# Interface substitutions in a minibinder against a CsgA domain protein

The target was the major curlin subunit CsgA domain protein from Enterobacterales.

Target sequence: MNKWKIIAASSFVFAMSNAMALTNPAYVFQFTPQTGALGGEVQVYQQGSNNYSNVNQDSAILSKTSVSQSGGFLGGSNNSATVNQNGNISLVDINQSGNGHSATSSQNGDWSVTEISQSGLVGNSATTSQNGDFSKTAVSQSGLGLNNAVTTQNGDAAVIVVRQNGASNYANSSQNANFSYSNVNQIGLGNVSFVSQN

Starting binder sequence: DDDDDDDDEERIARLLRLRDEHFPLFDEFFDRNPGEENRELMDIHGKFKRVRRDDGDDVAAIAAILEQAIEVLRRLLRQ

Predicted structure:
């Protein structure tokens, strides 16, 4: 457990890798002798230049993180994904297509799904924190870029959706109630939304 | 020698198949029924929490819970 803190602290050094595309997703399968094989799975696909991925799973039984950083226009570059997944039987799926996208995801809820999809000419930013069980957080950012989404989900059996299509849209969605649903859809330039469900 | 290891590998392989089958069904259920309470699924979730608390990594119990979840999800998605 403590060894992961050291790895996370040292991950600011970007590894230079060219577009040596993984023809198939790479699976990292963890289990301990006591559990027999109830570890998490990590799949990372990187195509392009200067893409960064840092995935940490801590006791994530039967959970999966999938990160794809791939060629948008003229090859994907300078995309960053940082995932901390501690929930069991849960999925984090991050797809970054293009240049300069940033995704930071923390998932601690069991039986939960976090999906982040980012595309566009100029980088988008998504920060998700999902702590509720039996829940889903979905962020989709497209258009020219510079969209920013921040989500915090603490309710069980709840869903947050943020869709941003355009440029420089900002959404901050916070959900603390169970059985709750929020859907933010921003189309255009410079739209701002704050949602709080309690 | 070859029987205990083979049994564990088969149980684990089955559990991983159930996990992978479960994710897309679970995802589609939330897309169709966002924020709705479903008692059957919440009961299955409660069973999982109890198994995790009491037995930790009981492969057979977790597999049975995943099978129940898959059956419920498939029924609900057929509606």
């Amino acid at each position: 457990m403590n060894k992961w803190k050291i790895i996370a602290a040292s991950s600011f050094v970007f590894a230079m890798s060219n577009a040596m595309a993984l023809t198939n997703p790479a699976y990292v399968f963890q289990f301990t002798p006591q559990t027999g094989a109830l570890g998490g799975e990590v799949q990372v696909y990187q195509q392009g230049s200067n893409n960064y991925s840092n995935v940490n799973q801590d006791s994530a039984i039967l959970s999966k993180t999938s990160v794809s950083q791939s060629g948008g226009f003229l090859g994907g570059s300078n995309n960053s994904a940082t995932v901390n997944q501690n929930g069991n039987i849960s999925l984090v799926d991050i797809n970054q297509s293009g240049n300069g996208h940033s995704a930071t995801s923390s998932q601690n809820g069991d039986w939960s799904v976090t999906e982040i999809s980012q595309s566009g000419l100029v980088g988008n930013s998504a920060t998700t924190s999902q702590n509720g069980d039996f829940s889903k957080t979905a962020v989709s950012q497209s258009g020219l870029g510079l969209n920013n989404a921040v989500t915090t989900q603490n309710g069980d059996a709840a869903v947050i959706v943020v869709r941003q299509n355009g440029a420089s849209n900002y959404a901050n969605s916070s959900q603390n109630a169970n059985f709750s649903y929020s859907n933010v859809n921003q189309i255009g330039l410079g739209n701002v939304s704050f949602v709080s469900q309690n | 020698d070859d029987d205990d290891d083979d049994d564990d590998e088969e149980r684990i392989a089955r559990l991983l198949r159930l996990r992978d089958e479960h994710f897309p069904l679970f995802d589609e259920f939330f897309d169709r029924n966002p924020g709705e309470e479903n008692r059957e699924l919440m009961d299955i979730h409660g069973k999982f929490k109890r198994v995790r608390r009491d037995d930790g990594d009981d492969v057979a119990a977790i597999a049975a819970i995943l099978e129940q979840a898959i059956e419920v999800l498939r029924r609900l998605l057929r509606q």

All structures, and all judgments of whether a change strengthened, weakened or preserved binding, were computed rather than measured.

## Helix 1 and its neighbours on the target's strands

The first variant had aspartate in place of Phe26 in binder helix 1 and proline in place of Glu37 in the following loop. It ranked far worse than the starting design. Phe26 had rested on target Trp111, Val113 and Phe134, and Glu37 on target Phe179, but the variant could not be placed reliably. A charge facing that hydrophobic patch was a plausible cause, although proline may also have constrained the loop.

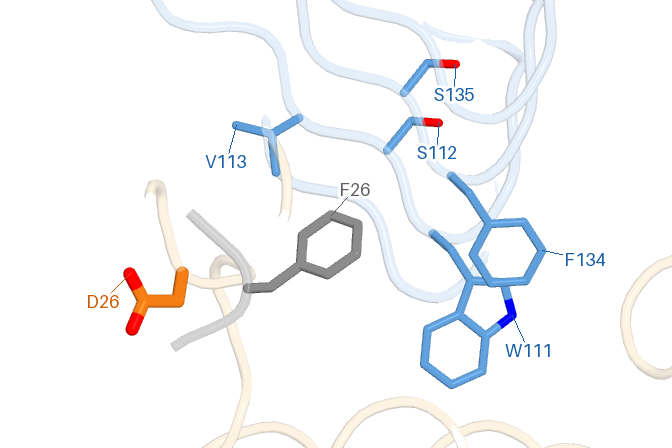
Aspartate (orange) in place of Phe26 (gray), with target residues including Trp111, Val113 and Phe134 in blue. Only one of the repeated predictions is pictured each time, with dashes for its possible hydrogen bonds; the discussion ignores those that don't recur across predictions.

Asparagine in place of Phe26, with serine in place of Asp31 in the same helix, came out behind in the prediction. Neither new residue kept a steady contact, so the aromatic packing and Asp31's salt bridge to target Lys136 were gone. The binder shifted, bringing its Leu25 onto target Trp111 and Val113, perhaps to cover the vacated surface.

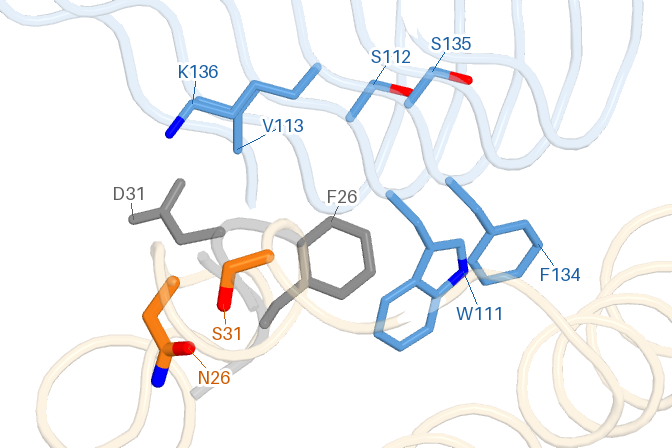
Asparagine in place of Phe26 and serine in place of Asp31, with target Trp111, Val113, Phe134 and Lys136.

A variant with aspartate in place of Leu16 and tyrosine in place of Phe23, both in helix 1, ranked worse. Tyrosine preserved the packing on target Ile89, Ser90 and Leu91 and added hydrogen bonds to the backbone of target Leu62 and Ser90. Those bonds may not have repaid the cost of burying a hydroxyl, or Asp16 may have been unsuitable beside the nonpolar Leu62.

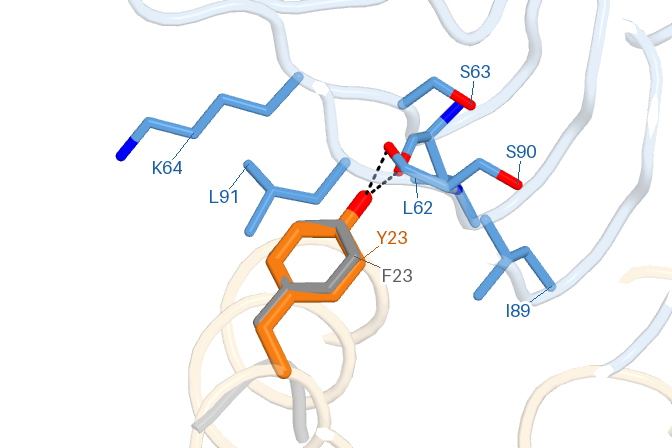
Tyrosine in place of Phe23, with target Leu62, Ile89, Ser90 and Leu91.

## The margins of the interface and the Phe134 patch

Valine in place of Ile12 and glutamine in place of Asp31 in helix 1, with phenylalanine in place of Met42 in helix 2, were predicted to be tolerated, with no net gain. Val12 reached target Ala37, and Phe42 spread over target Asp156, Ala157 and Phe179, where methionine had only grazed Ala157. Losses that included the salt bridge to target Lys136 may have offset these additions, and the variant was not kept.

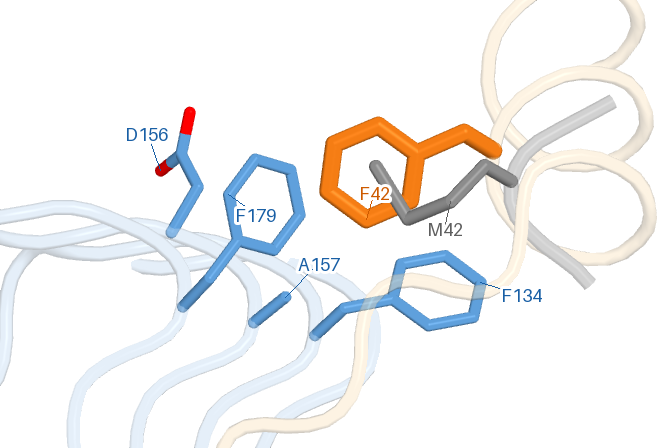
Phenylalanine in place of Met42, with target Phe134, Asp156, Ala157 and Phe179.

The next variant altered each helix, with asparagine in place of Leu15, aspartate in place of Arg52 and leucine in place of Ile62. It ranked about level with the starting design, which remained the running best. Position 15 loosened against target Leu62 and position 52 left target Ile61, while the new leucine settled on target Trp4 and Leu62, possibly in compensation.

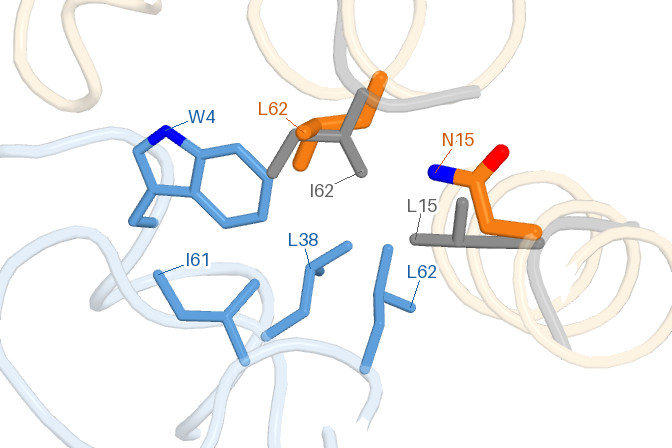
Leucine in place of Ile62 and asparagine in place of Leu15, with the old binder laid onto the new pose and target Trp4, Leu38, Ile61 and Leu62 drawn.

Asparagine in place of Phe26, combined in the loops with lysine in place of Gly35 and asparagine in place of Asp57, was predicted to be severely damaging. No dependable binding arrangement emerged. Both loop residues had only skimmed the target, which cast suspicion on the polar residue at 26. Asparagine there had appeared earlier with a smaller penalty, however, so the loop substitutions may have contributed.

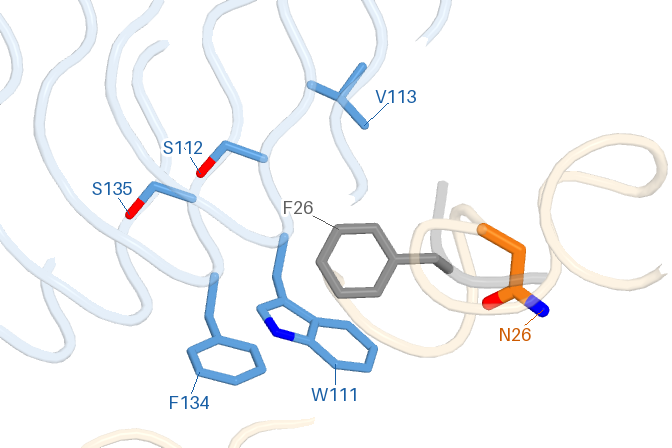
Asparagine in place of Phe26, with target Trp111, Val113 and Phe134.

Methionine in place of Phe30 in helix 1 and isoleucine in place of His45 in helix 2 came out far ahead in the prediction, and both entered the running best. Met30 kept phenylalanine's contacts with target Phe134, Ser135, Lys136 and Val159. His45 had lain against target Trp111 and Asp133, whereas Ile45 met both Trp111 and Phe134. Binder His22 also gained a hydrogen bond to Trp111, and binder Lys49 a salt bridge to target Asp110. Nonpolar isoleucine may have suited the aromatic pair, and flexible methionine may have fitted more easily than a ring, but neither was tested alone.

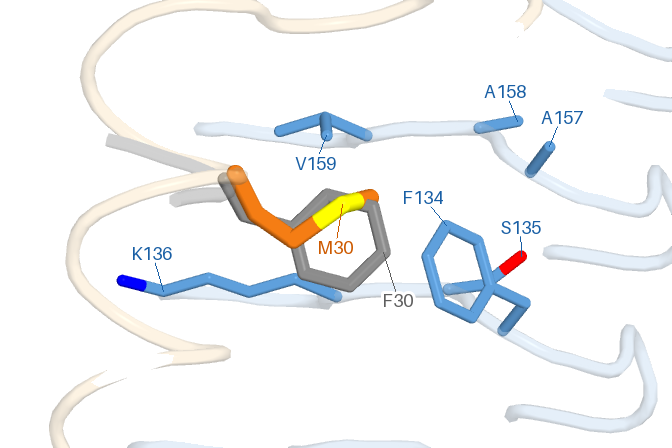
Methionine in place of Phe30, with target Phe134, Ser135, Lys136 and Val159.

## The binder's loops and the surface around target Glu41 and Ile89

Valine in place of Asp57 in the second loop and tryptophan in place of Ile65 in helix 3 ranked worse than the new running best. Val57 turned a glancing contact with target Leu38 into packing, but Trp65 hardly engaged target Trp111, on which isoleucine had rested. The indole may have been too bulky for that space.

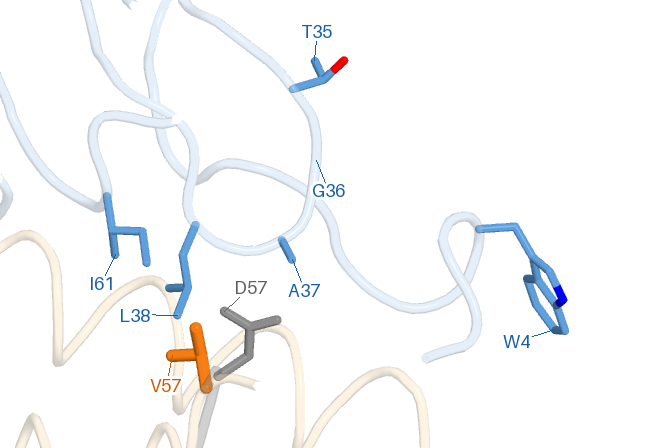
Valine in place of Asp57, with target Trp4, Ala37, Leu38 and Ile61.

Another variant carried tyrosine in place of Arg19 in helix 1, tyrosine in place of Glu36 in the first loop and serine in place of Phe48 in helix 2. It fell far behind in the prediction and gave no credible complex. Arg19 had formed a salt bridge with target Glu41, and Phe48 had covered target Asn88, Ile89 and Trp111. Their removal seemed a likelier cause than that of the peripheral Glu36.

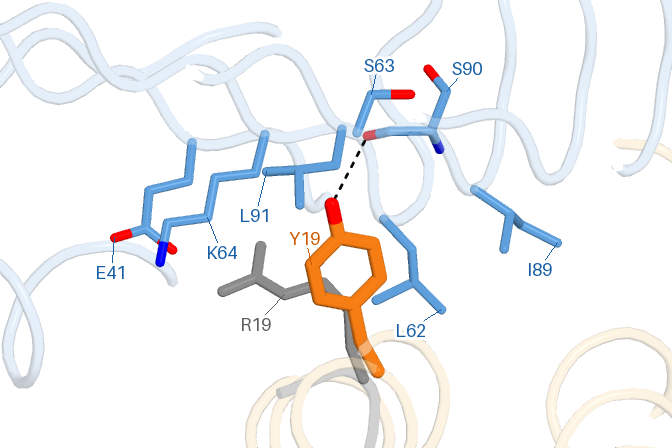
Tyrosine in place of Arg19, with target Glu41, Leu62 and Lys64.

Aspartate in place of Arg19, tyrosine in place of Ile45 and leucine in place of the loop residue Asp58 together ranked far worse. The binder's position became uncertain. Aspartate would have set a negative charge near target Glu41, and tyrosine might have crowded isoleucine's site against target Trp111 and Phe134. Asp58 had no lasting contact to lose.

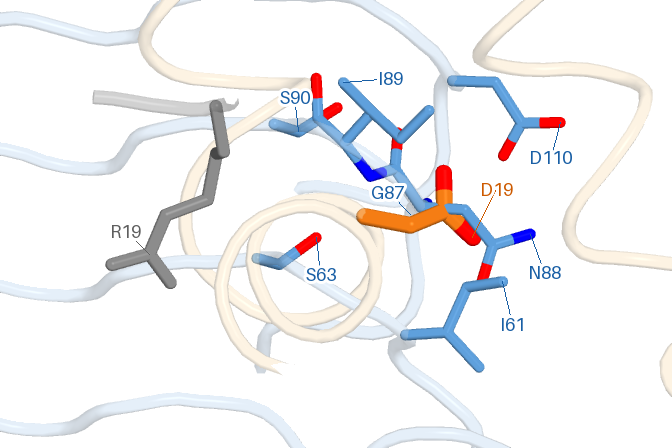
Aspartate in place of Arg19, with the variant laid onto the earlier pose and target Ile61, Ser63, Asn88, Ile89 and Asp110 drawn.

Glutamine in place of Glu36, valine in place of Leu41 in helix 2 and alanine in place of Val59 in helix 3 were predicted to be damaging. Val41 still met target Phe134, as leucine had, but Ala59 no longer reached target Leu38, and Gln36 lost a faint contact with target Phe179. The shorter hydrophobic side chains may have buried less surface, although no single substitution could be blamed.

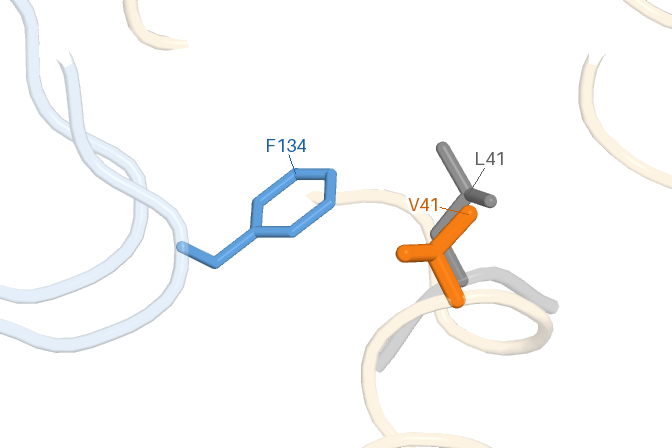
Valine in place of Leu41, with target Phe134.

## The surface from target Leu62 across Trp111 to Lys136

Within helix 1, alanine in place of Leu15, methionine in place of Phe26 and serine in place of Asp27 were predicted to be advantageous, and all were carried forward. Asp27 had paired with target Lys136 while lying close to the like-charged target Glu115. Ser27 hydrogen-bonded to both, which plausibly relieved repulsion while preserving a polar link. Met26 held target Trp111 and Phe134 but gave up Ser112 and Val113, suggesting that this position needed hydrophobicity more than a ring. Ala15 kept target Leu62 and lost Leu38. The individual contributions were not separated.

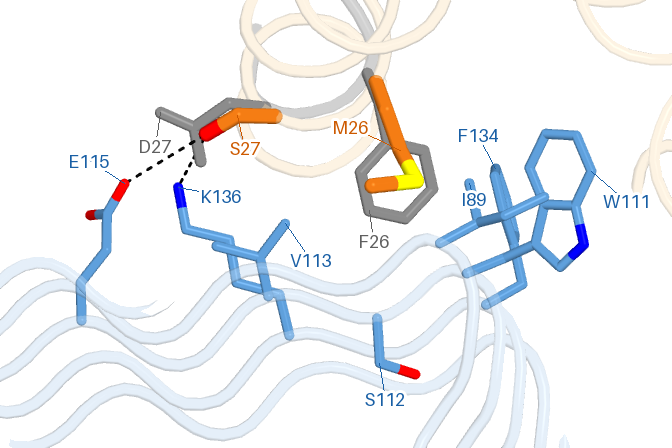
Methionine in place of Phe26 and serine in place of Asp27, with target Trp111, Glu115, Phe134 and Lys136.

Leucine in place of Val59, on its own, ranked about the same as the running best and was not retained. Valine had packed against target Leu38, whereas leucine merely brushed target Leu62. Binder Ile12 and Ile62 also left Leu38, while binder Met42 gained target Phe179 and Phe48 gained target Asp110. Packing on Leu38 therefore appeared replaceable.

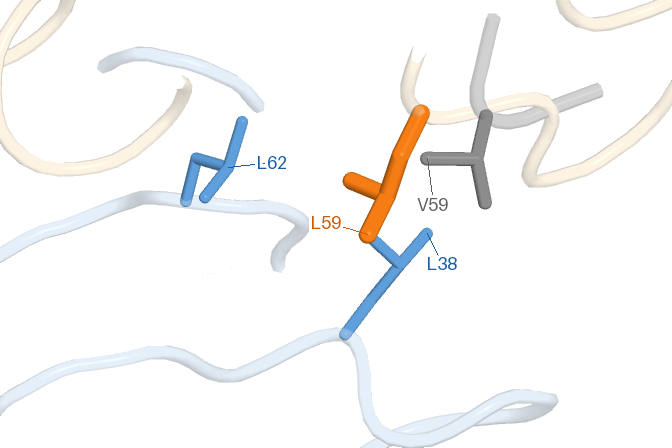
Leucine in place of Val59, with target Leu38 and Leu62.

Isoleucine in place of Phe29, late in helix 1, came out behind in the prediction. Phenylalanine had lain against target Phe134, which isoleucine scarcely reached, and contacts in the following loop rearranged. Because this substitution was made alone, it suggested that position 29 benefited from the reach or flat face of a ring, beyond simple hydrophobicity.

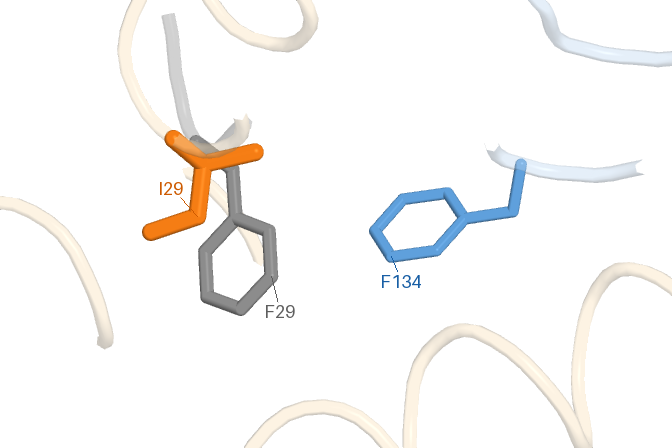
Isoleucine in place of Phe29, with target Phe134.

Histidine in place of Arg19, lysine in place of Leu41 and glycine in place of Phe48 were predicted to be strongly damaging. No well-defined complex was obtained. Histidine, shorter and mostly neutral, was unlikely to preserve the salt bridge to target Glu41, and lysine introduced a charge where leucine had met target Phe134. Glycine removed the ring that had covered target Ile89 and Trp111 and may have destabilized helix 2.

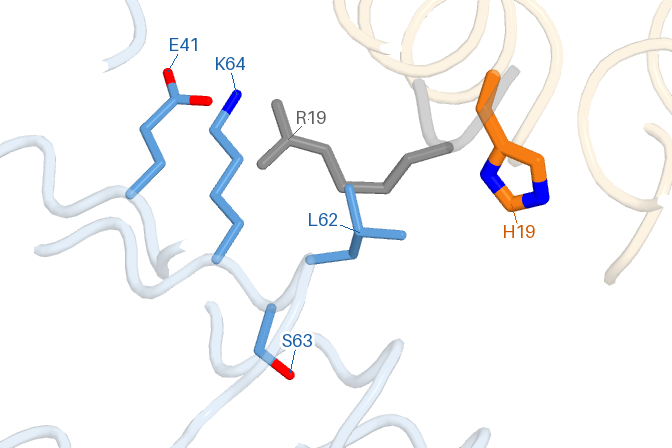
Histidine in place of Arg19, with the variant laid onto the earlier pose and target Glu41, Leu62 and Lys64 drawn.

Leucine in place of His22 in helix 1 ranked better and became the running best. Both side chains packed against target Trp111, but histidine's hydrogen bond to it had already disappeared in the preceding running best. Leucine probably offered the indole a better nonpolar surface, with no polar atoms to satisfy. Elsewhere, binder Met42 gained target Phe134 and Ala157 as binder Met26 withdrew from Phe134.

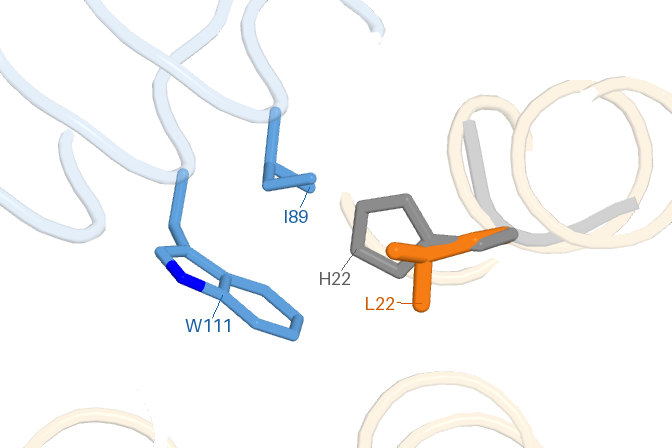
Leucine in place of His22, with target Ile89 and Trp111.

## The whole interface

This last variant was the overall best, ranking far better than the start with a confidently predicted interface. It carried alanine in place of Leu15, leucine in place of His22, methionine in place of both Phe26 and Phe30, serine in place of Asp27 and isoleucine in place of His45.

Final binder sequence: DDDDDDDDEERIARALRLRDELFPLMSEFMDRNPGEENRELMDIIGKFKRVRRDDGDDVAAIAAILEQAIEVLRRLLRQ

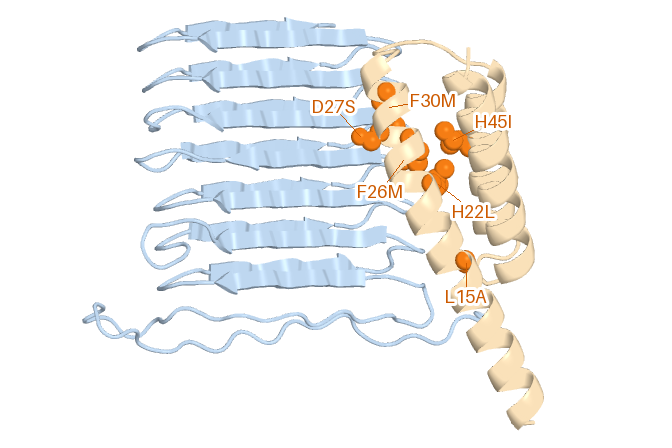
The final complex, with the target in pale blue, the binder in pale orange and the side chains that differ from the start as orange spheres.

The predictions favored hydrophobic coverage of target Trp111 and Phe134. Binder Leu22, Met26, Ile45, Phe48, Ile65, Leu66 and Ala69 surrounded the tryptophan, while Phe29, Met30, Leu41, Met42 and Ile45 met the phenylalanine. Binder Phe23 extended this surface to target Ile89 and Leu91. Aliphatic or methionine side chains were favored at 22, 26, 30 and 45, and a ring at 29, although only the preferences at 22 and 29 were isolated.

Around this core, the favored design matched the target's charges, with binder Arg19 facing Glu41, binder Lys49 facing Asp110 and Asp133, and neutral Ser27 bridging the oppositely charged Glu115 and Lys136. Added contacts at the margins did not reliably help. The predictions disfavored variants that made position 26 polar, replaced Arg19 or Phe48, or put bulky aromatics at 45 or 65, though each of those changes was seen only alongside others.